Target, a DUF6140 family protein from Bacteroidales (possibly a single domain of it): MALFKVSVIRSYRGPSVVIEPGMSVQVSQFQLIDPVCFNGGQSVQDAFMRIYGIDLKKAGLLNVAYLRSERIG

Starting antibody Fv, heavy and light variable domains: VH: QVQLVESGPEMRKPGESLKISCKTSGYNFKFYFMAWVRQLPGKGLQWMGIIYPEEGDTRYHPSVQGHVTMSTDSSLTTAYLQWSSLKASDTGIYYCARDYNTFSYSSRIESWGQGTLVTVSS VL: DIQLTQSPDSLAVSLGERATINCKSSQSVYSSEYNLNLLAWYQHKSGQPPKLLFFWDNIRYSGVSDRFSGSGSGTDFTLTIDNLQAEDVALYYCQHGLTTPSNFGQGTKLEIK

Folding the sequences together gives this model.
């Protein structure tokens, strides 16, 4: 089981969503694939919704232009 | 911040051995592939191969397979590139490079060493 | 193995004008695992290590000027530099990450005209 820290690397300020560098979540998965790309990024989507109340997918932000993954475990 | 610091310039004669190093800091060394990329005189960048420190898994470009050896020492967070018998055609600049991905091949290289000049001449 | 061919091998462009560099792969660099084209662009200035410009599906890397743009998919990719500045004089390379060997293109030398 690998543990990833997924961090915002680019700010976005839209009508219903604001993200800034420094925001991050942790997700676990068995696959050594970027969590933002794996399974449509669902684990990252769920974690941002749980921690920040942000629907990244609806805002068009669930992608590697805004999010960087780092394996930490 | 991620840092890759390579060993200094080397001068050798053909047939001699050499081992150059890439000392890393600022990330979990064993979780990321380390690539080696060279630039020979008058040539472009050439991908030489990758090593995955956790398992020691290596892939070499066919043009260097059997001529160079890549290795790591995880306790020193250091990658190595070595030749048992240098050729004059090995003269060039050698970069270590950390790929972004923990599984993928060299497709997004965000961090580079400063380069090691290797000069092989009689 | 996937080969990358850049065109032109060299070009000279006047300050303030547009430079265009093409990269063609011998087969698609699209990854079904990532759902992205695994192609990157690098700038290599004399005396410095290479610097990442663009990665996967033409995403600009952090800190890269908006004068640079990347486009293309599959087998055909383009790097465009608008309003050319003196500091843009360098060698430029595409690289794929779909398989090993993860070859670079042969490079394109950009000079001021």
């Amino acid at each position: 089981m690998a543990l990833f820290k997924v961090s915002v690397i680019r700010s976005y300020r839209g009508p219903s969503v604001v993200i800034e560098p420094g925001m991050s979540v942790q997700v676990s998965q068995f696959q050594l694939i970027d969590p933002v790309c794996f399974n449509g990024g669902q684990s990252v989507q769920d974690a941002f919704m749980r921690i920040y109340g942000i629907d990244l997918k609806k805002a068009g932000l669930l992608n590697v232009a805004y999010l960087r993954s780092e394996r930490i475990g | 911040q991620v840092q890759l610091v390579e060993s200094g310039p080397e001068m050798r004669k053909p047939g001699e051995s050499l081992k150059i190093s890439c000392k890393t800091s600022g990330y979990n060394f064993k979780f990321y592939f380390m690539a080696w990329v060279r630039q020979l005189p008058g040539k472009g960048l050439q991908w030489m191969g990758i090593i995955y420190p956790e398992e020691g898994d290596t892939r070499y470009h066919p043009s260097v397979q059997g001529h160079v050896t890549m290795s790591t020492d995880s306790s020193l967070t250091t990658a190595y590139l070595q030749w048992s018998s240098l050729k004059a055609s090995d003269t060039g600049i050698y970069y270590c490079a950390r790929d972004y991905n923990t599984f993928s091949y060299s497709s997004r290289i965000e961090s580079w060493g400063q380069g090691t000049l290797v000069t092989v001449s009689s | 193995d996937i080969q990358l061919t850049q065109s032109p091998d060299s070009l000279a462009v006047s300050l303030g004008e547009r430079a265009t560099i093409n990269c063609k792969s011998s087969q698609s660099v699209y990854s079904s695992e990532y759902n992205l084209n695994l192609l990157a662009w690098y700038q290599h200035k004399s005396g410095q290590p290479p610097k990442l410009l663009f990665f996967w599906d033409n995403i600009r890397y952090s800190g890269v000027s908006d004068r640079f743009s990347g486009s293309g998919s599959g087998t055909d990719f383009t790097l465009t530099i608008d309003n050319l500045q003196a500091e843009d004089v360098a060698l430029y390379y595409c690289q794929h990450g779909l398989t090993t060997p993860s070859n670079f293109g042969q490079g394109t030398k950009l000079e001021i005209k």

The site on the target combined a strand, Arg68 to Gly73, with loops carrying Leu32, Ile33, Asp34, Cys37, Val64 and Ala65. The heavy chain mainly faced the strand and its two arginines, Arg68 and Arg71, while the light chain lay against the loops. Numbering is sequential along each chain, and residues not marked heavy or light belong to the target.

All structures and effects on binding described here came from computation, not experiment. Each step modified the baseline, the best design so far, and was compared with it.

## Step 1: heavy 108

Heavy p.Arg108Ala, in CDR-H3, was predicted to bind better and became the baseline. The arginine had sat near Arg68, whereas alanine made no lasting contact, so relief of repulsion between positive charges was a plausible cause.

Hydrogen bonds also shifted. Heavy Tyr32 moved from the Arg71 backbone to Glu70, and heavy Thr102 gained a bond to that backbone. Heavy Tyr100 lost its bonds to Asp34 and the Ser69 backbone, but bonded to Arg68 through its own backbone.

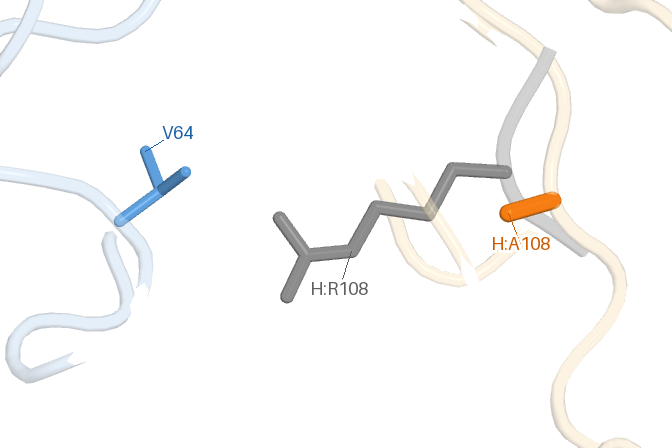
Heavy p.Arg108Ala near Val64, with the old side chain gray, the new one orange and target residues blue. Only one of the repeated predictions is pictured each time, with dashes for its possible hydrogen bonds; the text goes by what most predictions agree on, which may be fewer bonds.

## Step 2: heavy 103 and light 34

With heavy p.Phe103Ser and light p.Tyr34Glu, predicted binding was far worse, and the complex could not be modelled reliably. Heavy Phe103, in CDR-H3, had rested against Phe4, Ile33, Asp34 and Ser69; light Tyr34, in CDR-L1, had only grazed Asp34 and Cys37. Serine offered little packing surface, and glutamate risked repelling Asp34. Either could have been responsible.

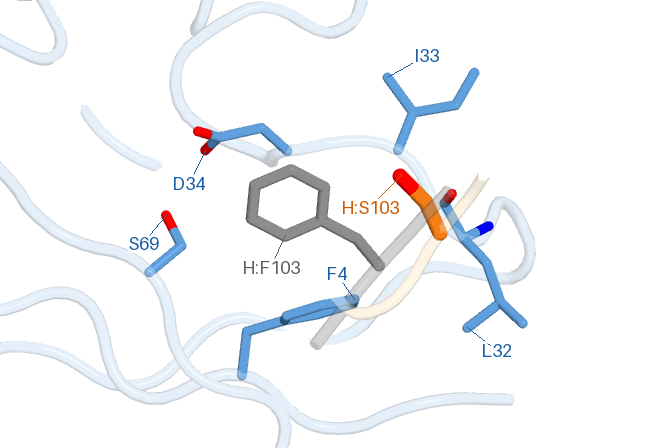
Heavy p.Phe103Ser, overlaid on the baseline pose, with Phe4, Leu32, Ile33, Asp34 and Ser69.

## Step 3: heavy 31 and 110

Pairing heavy p.Phe31Leu with heavy p.Glu110Ile gave a design predicted to bind far worse, with no dependable placement on the target. Heavy Phe31, in CDR-H1, had covered Arg71, Ile72 and Gly73, and heavy Glu110 had formed a salt bridge with Arg68. A flat ring and a complementary charge disappeared together, so their costs could not be separated.

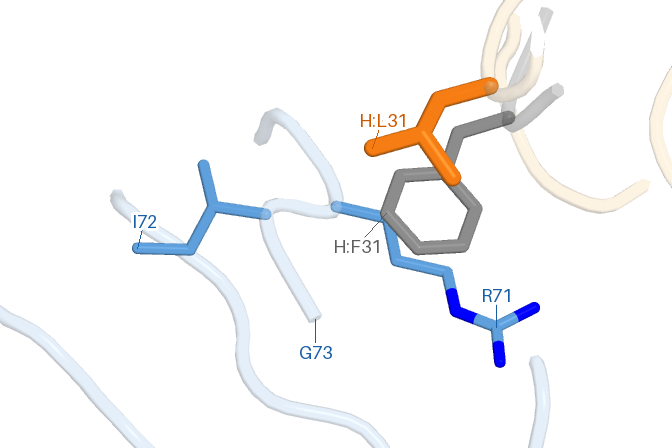
Heavy p.Phe31Leu beside Arg71, Ile72 and Gly73.

## Step 4: heavy 98 and 103

Heavy p.Arg98Thr with heavy p.Phe103Trp was also predicted to bind far worse, its pose uncertain. Like the arginine removed in step 1, heavy Arg98 lay near Arg68, but any electrostatic relief was hidden here. Tryptophan may have been too bulky for the space between Phe4, Ile33, Asp34 and Ser69, or the arginine may have supported CDR-H3 from its base.

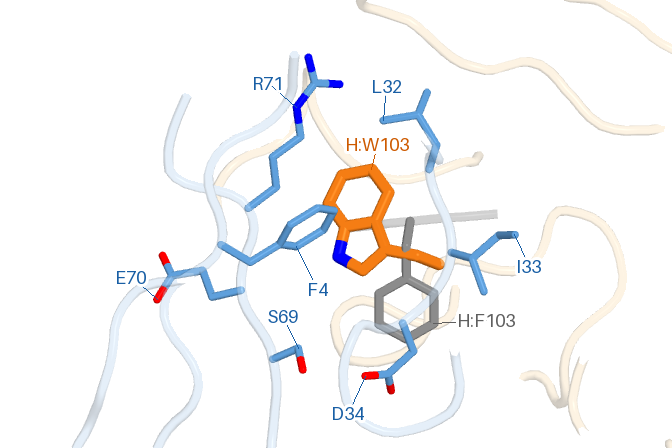
Heavy p.Phe103Trp among Phe4, Leu32 to Asp34 and Ser69 to Arg71.

## Step 5: heavy 31 and 100

The replacements heavy p.Phe31Trp and heavy p.Tyr100Gly made predicted binding far worse and left no trustworthy pose. Heavy Tyr100 had both packed against Arg68 and bonded to it through the backbone. Glycine removed the ring and probably loosened CDR-H3, while the larger tryptophan may have fitted poorly over Arg71 to Gly73.

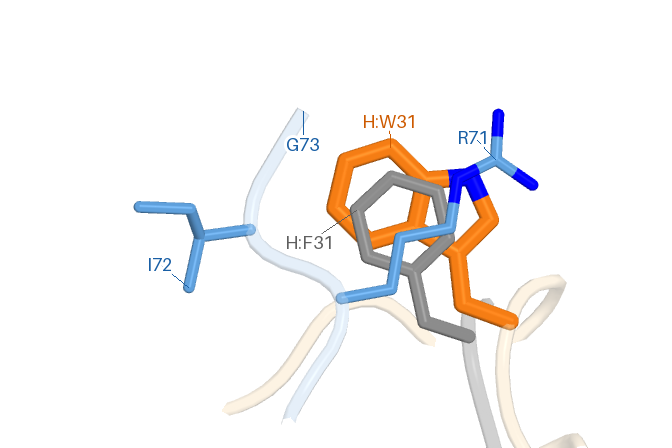
Heavy p.Phe31Trp next to Arg71, Ile72 and Gly73.

## Step 6: light 36

Light p.Leu36Phe left predicted binding about the same, and the baseline stood. Both side chains at this CDR-L1 position lay against Val64. The hydrophobic contact apparently had room for a ring, but the added bulk reached no new partner.

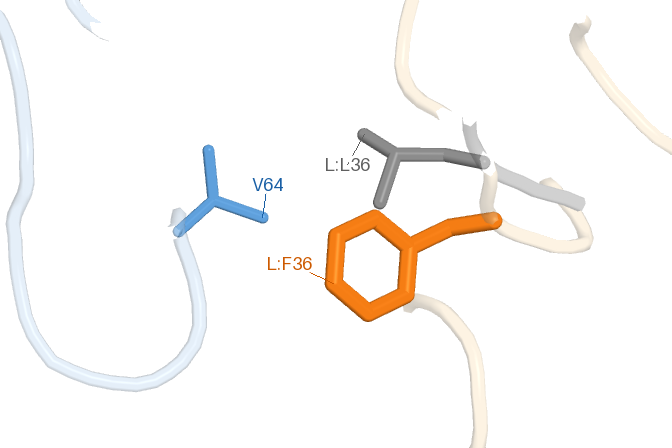
Light p.Leu36Phe beside Val64.

## Step 7: light 34

Light p.Tyr34Phe made no appreciable difference to predicted binding and was not kept. Phenylalanine settled against Asp34 and Cys37, which tyrosine had only brushed. Since the two differ by just a hydroxyl, that group seemed dispensable, and closer contact alone brought no gain.

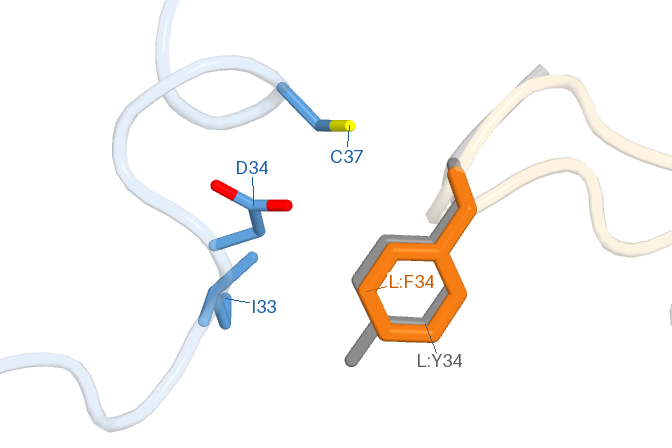
Light p.Tyr34Phe with Ile33, Asp34 and Cys37.

## Step 8: heavy 31 and 103

A design carrying heavy p.Phe31Tyr and heavy p.Phe103Arg was predicted to bind far worse and could not be placed with confidence. Tyrosine added only a hydroxyl to the ring over Arg71 to Gly73. Arginine was the more drastic change, bringing charge to a position that had packed against Phe4 and Ile33, although the pair did not establish which mattered.

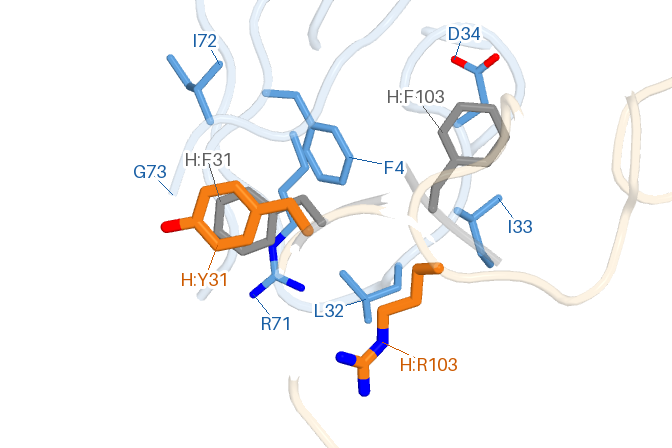
Heavy p.Phe103Arg and p.Phe31Tyr, overlaid on the baseline pose, with Phe4, Leu32 to Asp34 and Arg71 to Gly73.

## Step 9: heavy 52 and 104

Heavy p.Tyr52Trp plus heavy p.Ser104Ile was predicted to bind worse. In CDR-H2, the tyrosine's hydrogen bond to Arg71 gave way to tryptophan packing against Leu32. Serine had skimmed Leu32, and isoleucine merely skimmed Leu32 and Ile33. Heavy Glu54 gained a salt bridge with Arg71, but heavy Thr102 stopped packing there. The bulkier residues may have disturbed the fit around Arg71.

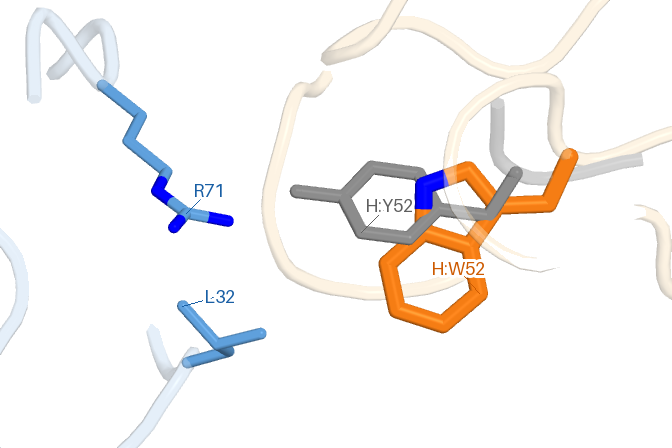
Heavy p.Tyr52Trp with Leu32 and Arg71.

## Step 10: heavy 103 and light 60

Predicted binding became far worse with heavy p.Phe103Gln and light p.Arg60Glu, and no reliable pose emerged. Light Arg60, in CDR-L2, had made only glancing contact with Arg10, so a negative charge there might have seemed suitable. Polar glutamine was probably a poor substitute for the ring against Phe4 and Ile33, though the charge reversal could also have done harm.

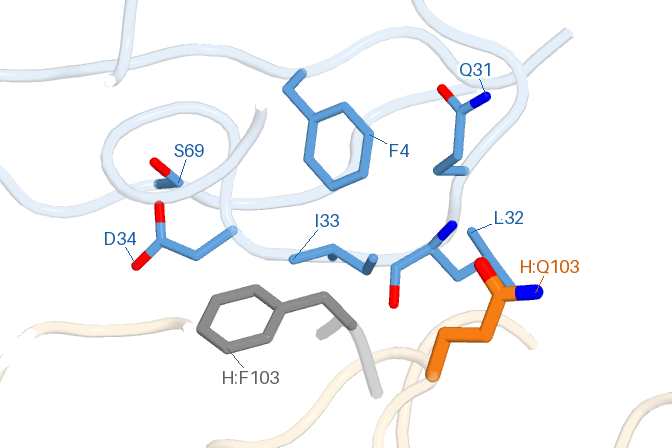
Heavy p.Phe103Gln, overlaid on the baseline pose, with Phe4, Gln31 to Asp34 and Ser69.

## Step 11: heavy 31 and light 34

Heavy p.Phe31Met and light p.Tyr34Trp together were predicted to bind worse. Methionine kept contact with Arg71 and Gly73 but lost Ile72, suggesting that a flexible chain covered the strand less fully than phenylalanine. Tryptophan leaned on Ile33 and Asp34, in place of tyrosine's faint contact with Asp34 and Cys37. Neither effect was isolated.

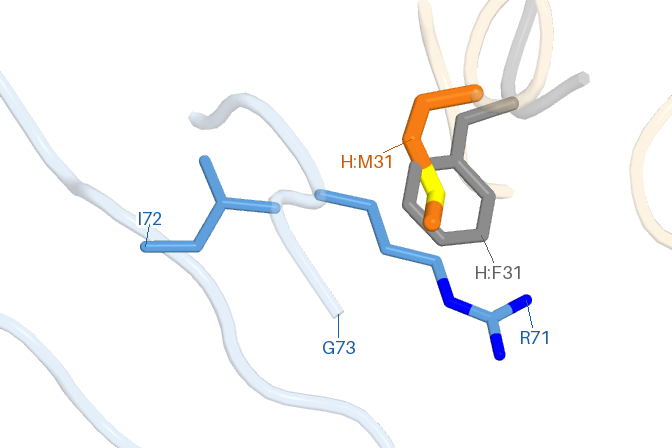
Heavy p.Phe31Met against Arg71, Ile72 and Gly73.

## Step 12: heavy 102

On its own, heavy p.Thr102Arg was predicted to bind far worse, with no credible pose. This CDR-H3 threonine had packed against Arg71 and hydrogen-bonded to its backbone. A long, positively charged side chain near both Arg68 and Arg71 probably brought repulsion, and perhaps crowding.

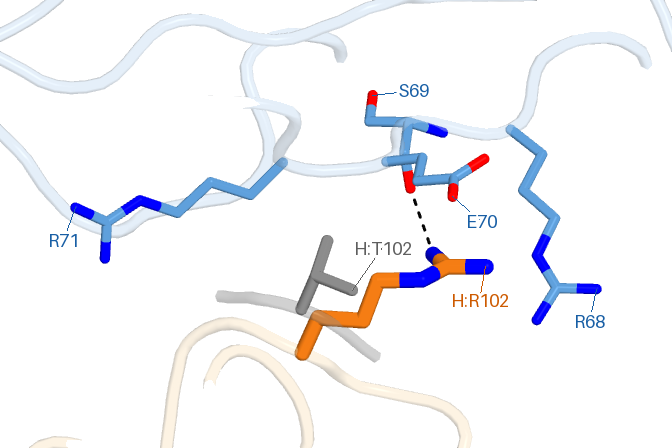
Heavy p.Thr102Arg beside Arg68, Ser69, Glu70 and Arg71.

## Step 13: heavy 99 and 102

Combining heavy p.Asp99Asn with heavy p.Thr102Gln gave a design predicted to bind better, and both entered the baseline. Glutamine preserved threonine's packing and backbone bond at Arg71 while also reaching Glu70, and heavy Phe103 gained contact with Pro35. Set beside step 12, this suggested that the position accepted extra length without positive charge. Neither residue at heavy 99 touched the target consistently, but an indirect contribution remained possible.

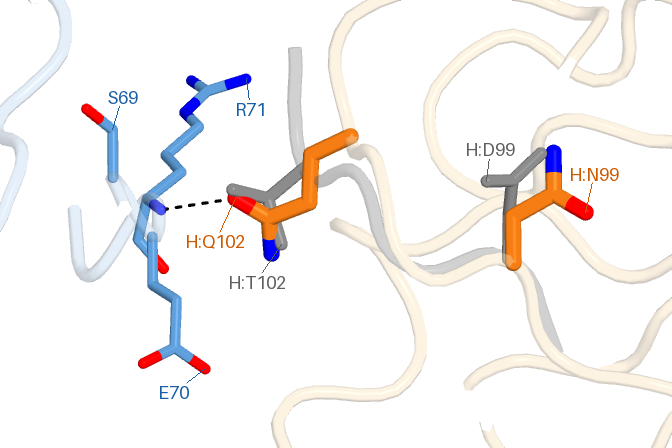
Heavy p.Thr102Gln and p.Asp99Asn with Ser69, Glu70 and Arg71.

## Step 14: heavy 55 and light 34

Heavy p.Glu55Gln with light p.Tyr34Thr was predicted to bind worse. Heavy 55 had no stable contact before or after, and threonine packed against Cys37 as tyrosine by then did. The contacts did not explain the decline; a smaller packing surface or less negative charge facing the target's arginines were possibilities.

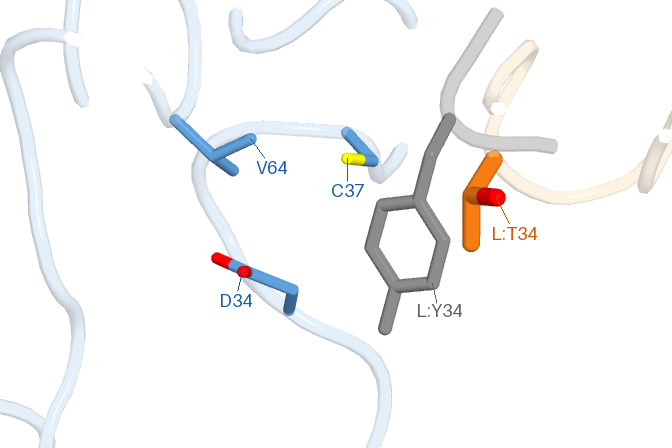
Light p.Tyr34Thr near Asp34, Cys37 and Val64.

## Step 15: light 36 and 57

Predicted binding was better with light p.Leu36Met and light p.Asp57Ala, and both were carried forward. Leucine had by then only grazed Val64, whereas methionine lay against Val64 and Ala65, and light Tyr34 also gained contact with Val64. A flexible hydrophobic chain may have followed this loop better than leucine or phenylalanine. Light 57, in CDR-L2, had no persistent contact in either form, though losing its charge could have contributed.

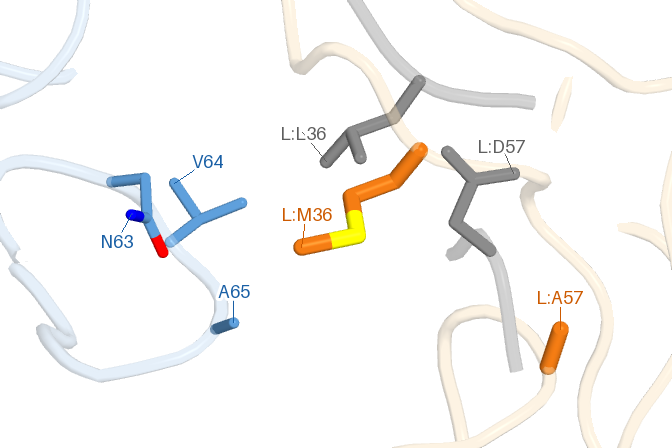
Light p.Leu36Met and p.Asp57Ala with Asn63, Val64 and Ala65.

## Step 16: heavy 103 and light 34

Heavy p.Phe103Tyr alongside light p.Tyr34Arg was predicted to bind far worse. The new tyrosine bonded to the Ser69 backbone and kept the ring's other contacts, except those with Leu32 and Pro35. Arginine only brushed Cys37 and Val64, where light Tyr34 had packed. One extra hydrogen bond apparently could not offset the nonpolar contact lost at the two positions.

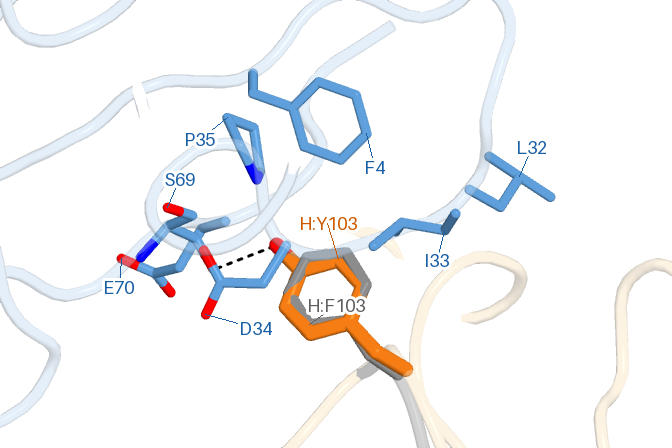
Heavy p.Phe103Tyr among Phe4, Leu32 to Pro35, Ser69 and Glu70.

## Step 17: heavy 54 and 100

With heavy p.Glu54Lys and heavy p.Tyr100Glu, the design was predicted to bind far worse. Lysine turned a CDR-H2 salt bridge with Arg71 into a meeting of positive charges. Glutamate at heavy 100 retained the backbone bond to Arg68, but lost the ring's packing and formed no salt bridge in return. Both changes plausibly contributed.

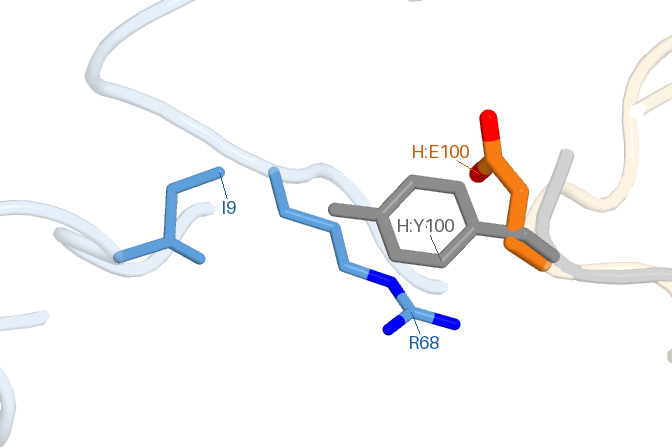
Heavy p.Tyr100Glu with Ile9 and Arg68.

## Step 18: heavy 52 and 101

The pair heavy p.Tyr52Asn and heavy p.Asn101Asp was predicted to bind better and became the baseline. Heavy Tyr52 had already lost its bond to Arg71, and asparagine made no regular contact either. Heavy 101 went from having no partner to placing a negative charge near Asp34, normally an unfavorable arrangement. These contacts did not account for the improvement.

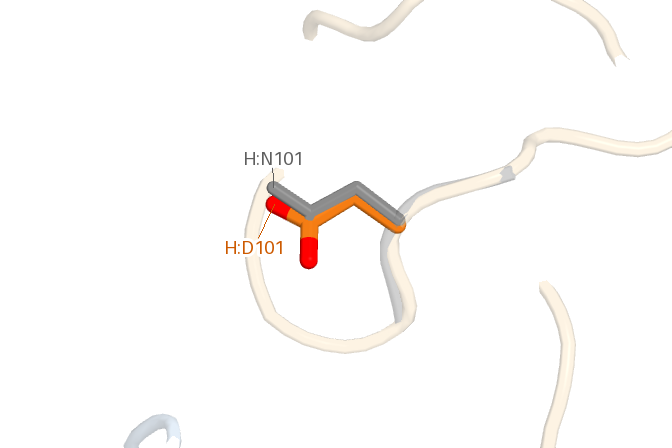
Heavy p.Asn101Asp, with no target residue close enough to be drawn.

## The resulting design

The best design, with a confidently modelled interface, was predicted to bind far better than the start. It carried heavy p.Tyr52Asn, p.Asp99Asn, p.Asn101Asp, p.Thr102Gln and p.Arg108Ala, with light p.Leu36Met and p.Asp57Ala.

Its sequence was: VH: QVQLVESGPEMRKPGESLKISCKTSGYNFKFYFMAWVRQLPGKGLQWMGIINPEEGDTRYHPSVQGHVTMSTDSSLTTAYLQWSSLKASDTGIYYCARNYDQFSYSSAIESWGQGTLVTVSS VL: DIQLTQSPDSLAVSLGERATINCKSSQSVYSSEYNMNLLAWYQHKSGQPPKLLFFWANIRYSGVSDRFSGSGSGTDFTLTIDNLQAEDVALYYCQHGLTTPSNFGQGTKLEIK

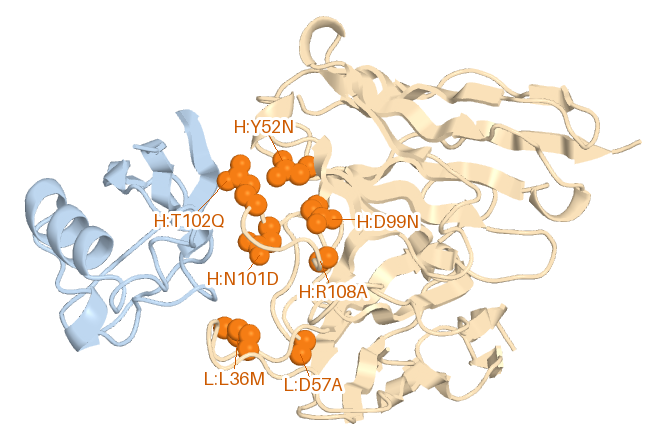
The whole final complex, with the target pale blue, the binder pale orange and side chains that differ from the start as orange spheres.

The predictions favored aromatic packing at three heavy positions: Phe31 over Arg71 to Gly73, Tyr100 against Arg68, and Phe103 between Phe4, Ser69 and the Leu32 to Pro35 loop. Every design that replaced one fared worse, though always with a second replacement present. On the light chain, they favored tyrosine or phenylalanine at 34 and a flexible hydrophobic residue such as methionine at 36, which joined light Ile59 at the Val64 and Ala65 loop.

Along the strand, the predictions favored acidic or neutral polar partners: heavy Glu54 for Arg71, heavy Glu110 for Arg68, heavy Tyr32 bonding to Glu70, and heavy Gln102 bonding to the Arg71 backbone. Heavy Arg98 persisted near Arg68, so not every like charge had to go. Still, the predictions argued for leaving the three heavy rings intact and, most clearly, for avoiding arginine at heavy 102 and 108, close to the target's own arginines.